Interviewer: What surface of the target does this binder cover?

Designer: A helical face of CsoR, a bacterial copper-sensing transcriptional repressor. It mixes charged side chains with histidines and small residues.

Interviewer: The target sequence is MDDKTQMDAVHRLKSISGHINGIVRMLEEDRYCIDVIKQIQAAQTALSRVSESILDAHLRTCVTTAIQHDDQHERERVLGDVVEVFRYSNK

The starting nanobody, numbered sequentially along its chain, is EVQLVESGGGVVQPGGSLRLSCVASRIIIIFHGMAWYRQTPGNQRDWLATIDNDGNTEYADSVKGRFTVSRDNAKNTVYLQMNSLRPEDTALYYCRDLLLGYWGQGTLVTVSS

A model of the two together, with the target as the first chain:
Amino acid sequence: MDDKTQMDAVHRLKSISGHINGIVRMLEEDRYCIDVIKQIQAAQTALSRVSESILDAHLRTCVTTAIQHDDQHERERVLGDVVEVFRYSNK
Amino acid sequence: EVQLVESGGGVVQPGGSLRLSCVASRIIIIFHGMAWYRQTPGNQRDWLATIDNDGNTEYADSVKGRFTVSRDNAKNTVYLQMNSLRPEDTALYYCRDLLLGYWGQGTLVTVSS
Repeated sequence: MDDKTQMDAVHRLKSISGHINGIVRMLEEDRYCIDVIKQIQAAQTALSRVSESILDAHLRTCVTTAIQHDDQHERERVLGDVVEVFRYSNK
Repeated sequence: EVQLVESGGGVVQPGGSLRLSCVASRIIIIFHGMAWYRQTPGNQRDWLATIDNDGNTEYADSVKGRFTVSRDNAKNTVYLQMNSLRPEDTALYYCRDLLLGYWGQGTLVTVSS
């Protein structure tokens, strides 16, 4: 994973961590349950988007490497990784 | 539709100052980490500064001591105060919502004599 993708993911995960700490404070203050649930859902969406960004960067690297090498074994490995990615991102 | 709208860019002489603003609409950013990036032609966006939901800040070495990020949650706005500007600070400046990954459209800053 390239340095810029890694740094970006770190910044976003730190923001998610701060958000989760905010949810803990809402519960400690006995805030409305619906408001708490909405914030939990926002955190879930945020995690999914970070995961998608990392996956996108990985796939772009794998595709570029496969094209540059023109290697049947490498192409098969990259295709296997793509299939695994779809399984990982399901449900 | 969620929007982040940057403003305050312009032309300034070396050593000058500018304050950029980023106004969020259709999201409330009080619980979100926010960041500033910049981009020169042909390059990836470079991270400059982050402000978390508690107001803690972090800066890239290239801008530390010259740039200050701040937030006004009542106005749903984040600021970047840029001092001691140099020609190498010329770039398109972007605001970003770190929690959900939204980007603004950018505001151009040009530092030239």

How do they meet?

Designer: All structures and outcomes here are computed predictions, with nothing measured in an assay. The binder's CDR3 lies along the target's R12, S15, A46 and R49. CDR1 meets H19, CDR2 reaches G18 and R25, and the framework covers K4, M7, D8 and H11. Each mutant is compared with the baseline, the best design so far.

Interviewer: What happens with T50Q and G101Y in the binder?

Designer: The pair is predicted to impair binding severely. T50 in CDR2 only grazes the target's H11, as G101 in CDR3 does its R12. The mutant has no reliable placement, so crowding by either larger side chain is only a guess.

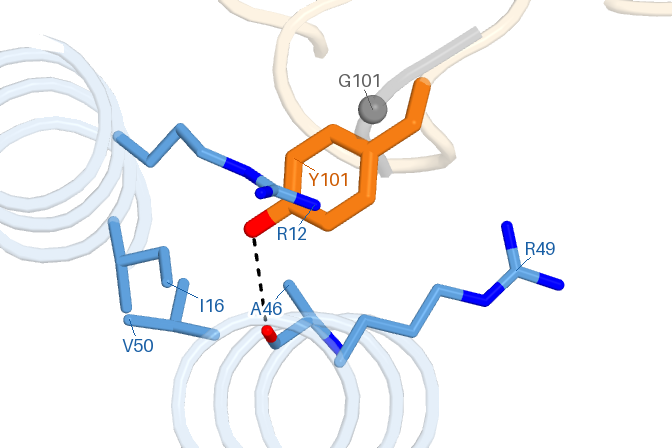
G101Y near the target's R12, A46 and R49, with the old side chain gray, the new one orange and target residues blue. Here and below, any dashes link polar atoms that lie close in one sampled model; only those that persist from model to model count as bonds in the text.

Interviewer: And L98F alone, in CDR3?

Designer: It comes out far behind in the prediction. Leucine rests against the target's H11 and R12, and its backbone hydrogen-bonds to R12. With phenylalanine the complex is uncertain, suggesting that a rigid ring fits this space poorly.

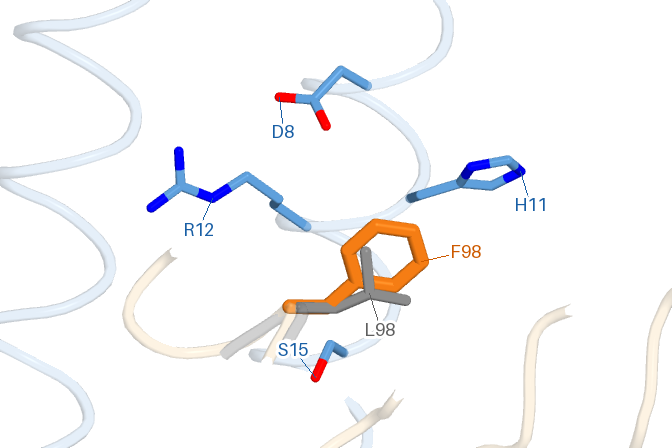
L98F beside the target's D8, H11, R12 and S15.

Interviewer: What about D54Q with R96S?

Designer: They are predicted to impair binding greatly. In the baseline, D54 in CDR2 forms a salt bridge with the target's R25, and R96 in CDR3 forms one with its D8. Both replacements remove a charge, and no dependable arrangement emerges. Either loss could be responsible.

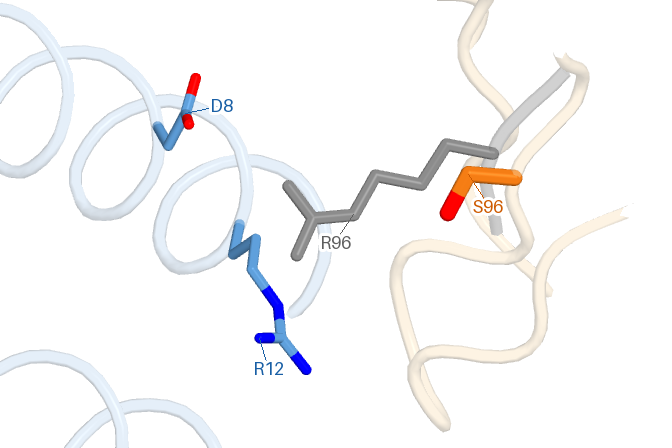
R96S near the target's D8 and R12.

Interviewer: How do G101E and Y102F fare?

Designer: This mutant falls far behind in the prediction. E101 gains a salt bridge to the target's R12, and the binder's E58 gains one to K14. But F102 lacks the hydroxyl that hydrogen-bonds to the target's R49, and the backbones of binder residues L98 and L100 lose their bonds to R12. The new charge pairs apparently fail to compensate.

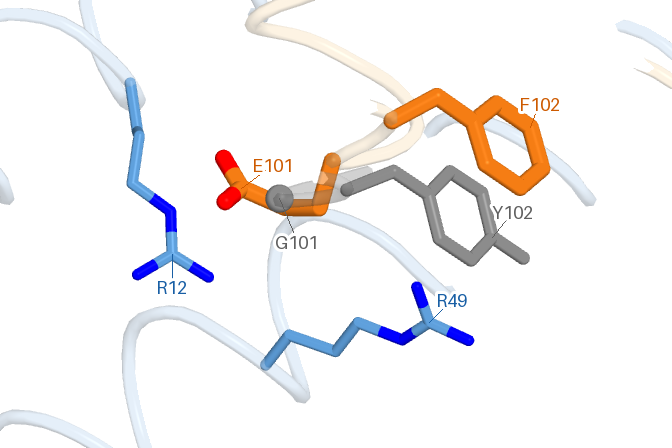
G101E and Y102F with the target's R12 and R49.

Interviewer: Suppose F31R is combined with G101N?

Designer: That is predicted to impair binding. F31 in CDR1 lies against the target's H19 and M26. Arginine keeps the backbone bond to H19 and the M26 contact, but brings positive charge near the target's own R31. N101 leans on the target's R12, while the binder's L98 loses its hold there and Y37 loses its hydrogen bond to D8. Neither replacement can be singled out.

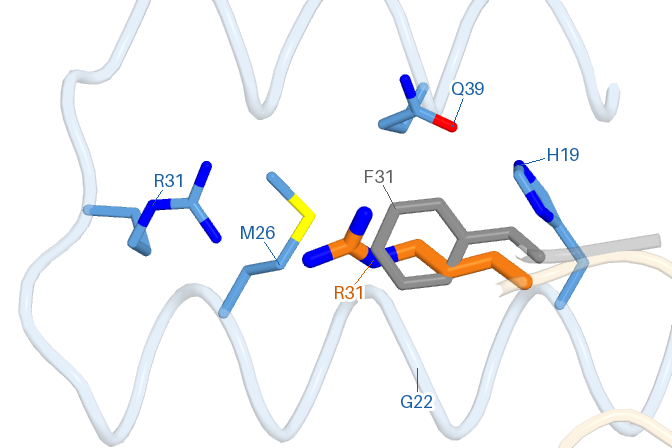
F31R among the target's H19, M26 and R31.

Interviewer: What does F31H do?

Designer: It comes out about level in the prediction. Histidine keeps the backbone bond to the target's H19 but gives up the side-chain packing with H19 and M26. That suggests the phenyl ring's contacts contribute little.

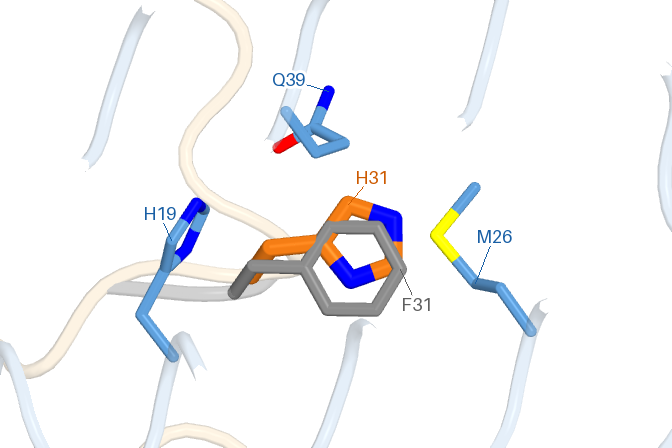
F31H near the target's H19, M26 and Q39.

Interviewer: And R96P together with L98I?

Designer: The prediction puts them far behind, with no trustworthy binding geometry. Proline removes the salt bridge to the target's D8 and constrains the backbone. Isoleucine branches closer to the backbone than leucine, which could disturb the fit against the target's H11 and R12.

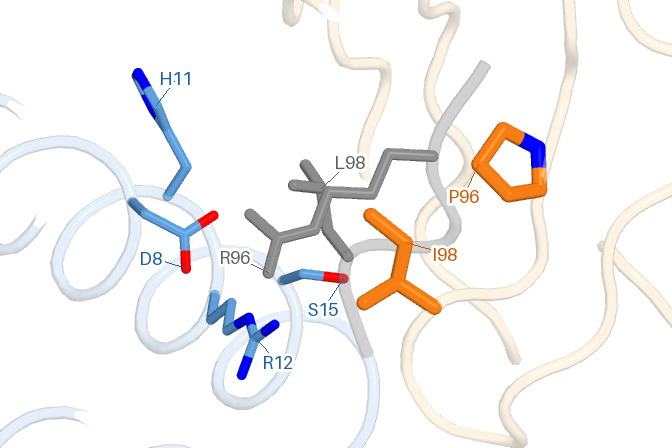
R96P and L98I beside the target's D8, H11 and R12.

Interviewer: What comes of D54E with G101W?

Designer: They are predicted to impair binding sharply. Glutamate keeps the charge that pairs with the target's R25 but lengthens its reach, while tryptophan adds great bulk where glycine skims the target's R12. The complex is too uncertain to show which matters.

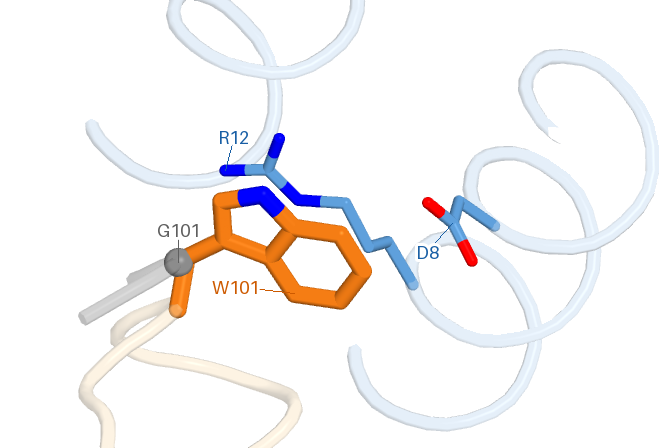
G101W near the target's D8 and R12.

Interviewer: How about F31I?

Designer: It comes out far behind in the prediction. Isoleucine retains the backbone bond and packing with the target's H19, trading M26 for G22 and Q39. Elsewhere, the binder's Y37, W47 and L98 lose contacts with D8, M7 and R12, respectively. The level F31H mutant also loses those last two, so the contacts don't readily explain so large a drop.

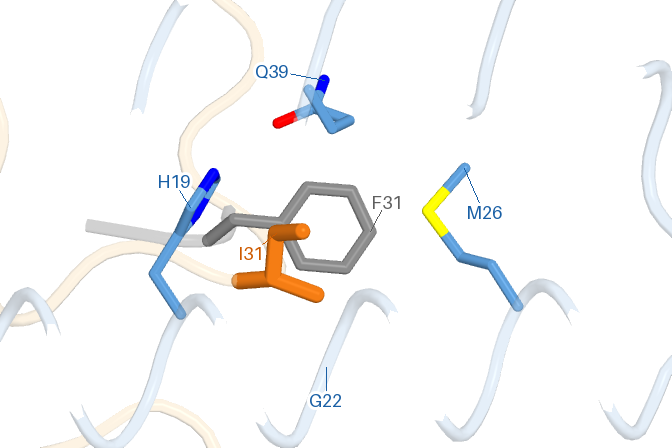
F31I among the target's H19, G22, M26 and Q39.

Interviewer: And N53S, in CDR2?

Designer: Serine is predicted to impair binding. Asparagine sits against the target's G18 and hydrogen-bonds to its backbone, which glycine leaves exposed. Serine hardly reaches G18, so it is probably too short for that bond.

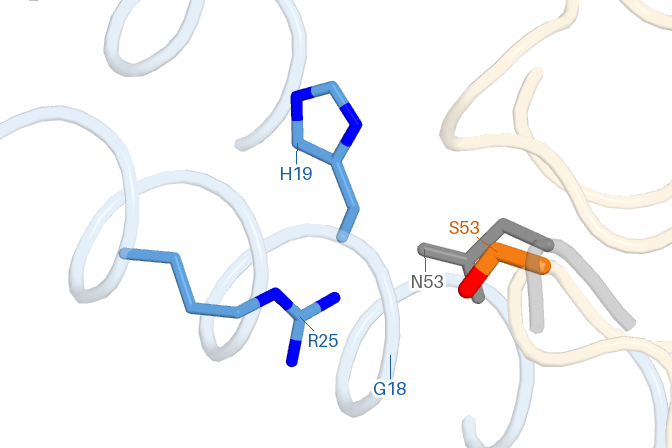
N53S near the target's G18, H19 and R25.

Interviewer: What about L99F and L100Y, in CDR3?

Designer: They are predicted to improve binding, and this mutant becomes the baseline. F99 keeps leucine's contacts with the target's I16, H19 and A46 and extends to A42 and A43. Y100 still covers the target's T45 and A46 and now lies against R49. The backbone bonds to S15, R12 and R49 persist. Small alanines plausibly leave room for a ring, and tyrosine can lie along arginine, though the credit belongs to the pair.

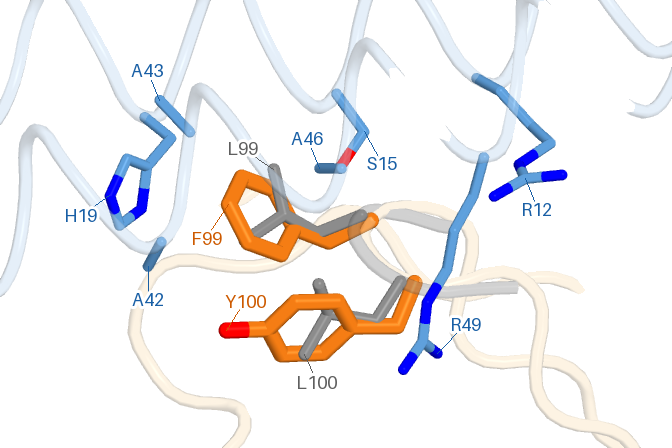
L99F and L100Y with the target's H19, A42, A43, A46 and R49.

Interviewer: On that baseline, what do L98I and Y102W do?

Designer: They come out far behind in the prediction, and the binder has no settled position. Isoleucine reshapes the side chain facing the target's H11 and R12. Tryptophan replaces a tyrosine that now both hydrogen-bonds to the target's R49 and rests against it. Either could spoil the fit.

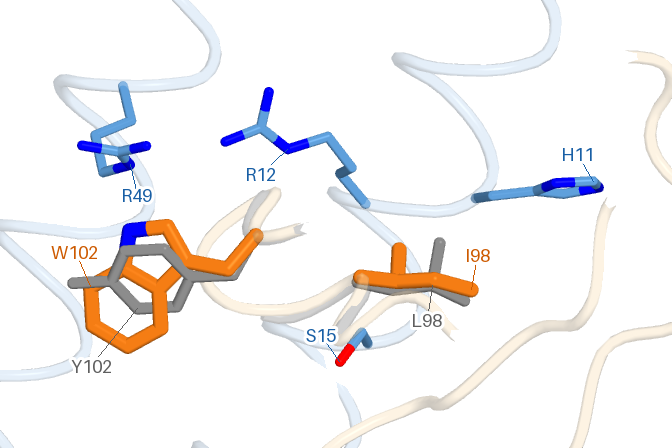
L98I and Y102W near the target's H11, R12 and R49.

Interviewer: And E58S with R96P?

Designer: This pair is predicted to impair binding heavily, again without a reliable complex. E58 in CDR2 only brushes the target's H11, whereas R96 pairs with its D8. That makes proline the likelier cause, but it is never tried alone.

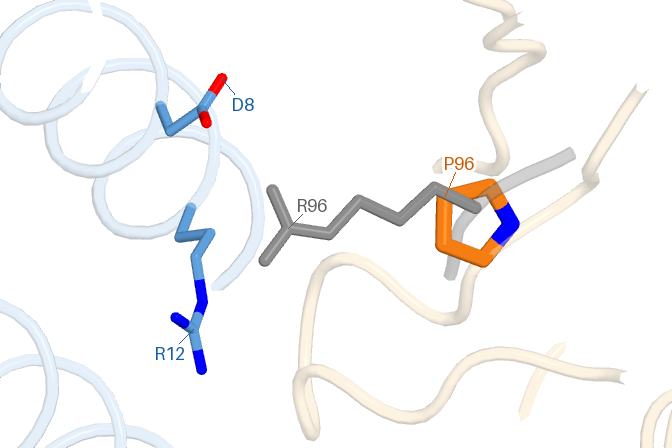
R96P beside the target's D8 and R12.

Interviewer: What happens with F31L?

Designer: It comes out ahead in the prediction and joins F99 and Y100 in the baseline. By this stage F31 makes only glancing contact with the target's S15 and H19. Leucine settles against H19, although the binder's Y100 loses its contact with A46. The gain may reflect a better fit at H19. Hydrophobicity alone seems insufficient, given isoleucine's result on the earlier baseline.

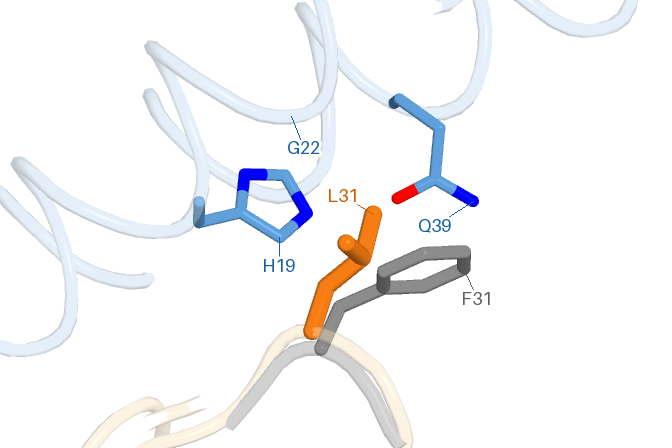
F31L near the target's H19, G22 and Q39.

Interviewer: How does Y100I fare?

Designer: It is predicted to impair binding. Isoleucine keeps the backbone bond to the target's R49, but loses the one to R12 and tyrosine's packing with T45 and R49. The binder's Y102 also loses its hydrogen bond to R49. The ring seems to help organize this patch.

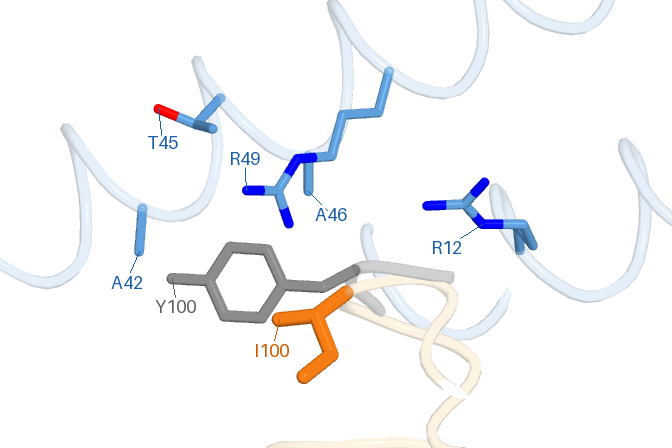
Y100I among the target's R12, T45, A46 and R49.

Interviewer: And Y102M?

Designer: The prediction places it behind the baseline. Tyrosine offers the target's R49 both a ring and a hydrogen bond, while methionine makes no lasting target contact. The binder's Y100 also slips off T45, so the neighboring tyrosines may support each other.

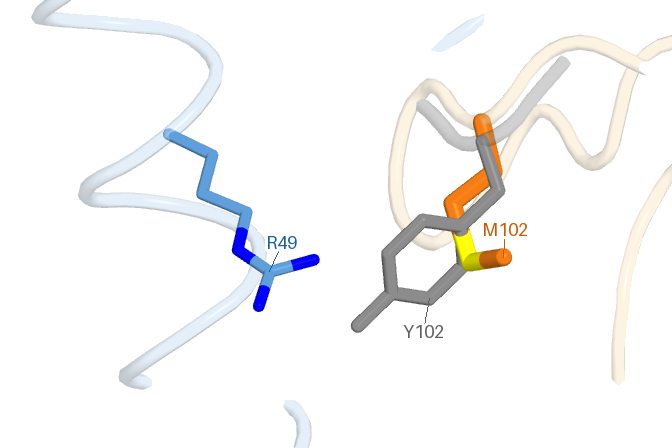
Y102M beside the target's R49.

Interviewer: Which design is best overall?

Designer: The one carrying F31L, L99F and L100Y. It comes out far ahead of the start in the prediction, with moderate confidence in the modelled interface.

Its sequence is EVQLVESGGGVVQPGGSLRLSCVASRIIIILHGMAWYRQTPGNQRDWLATIDNDGNTEYADSVKGRFTVSRDNAKNTVYLQMNSLRPEDTALYYCRDLFYGYWGQGTLVTVSS

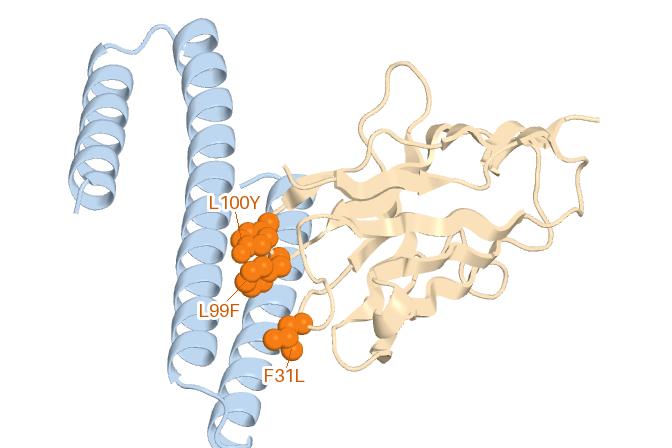
The final complex, with the target pale blue, the binder pale orange and side chains that differ from the start as orange spheres.

Interviewer: So what does this target want from a binder?

Designer: The predictions favor an aromatic CDR3, with F99 over the target's I16, H19 and alanine patch, and Y100 and Y102 against its R49. The loop's backbone bonds to R12, S15 and R49 are retained. They also favor leucine at binder position 98 against H11 and R12, leucine at 31 against H19, and asparagine at 53 to reach the backbone of G18.

The modelled interface keeps the binder's D46, D54 and R96 paired with the target's K4, R25 and D8, respectively, and its W47 against M7 and H11, though none is tested alone.

The predictions disfavor phenylalanine at binder position 98, isoleucine at 31 or 100, serine at 53 and methionine at 102. Every mutant that replaces G101 or R96 also falls behind, but always alongside another replacement, so keeping those two is a more tentative preference.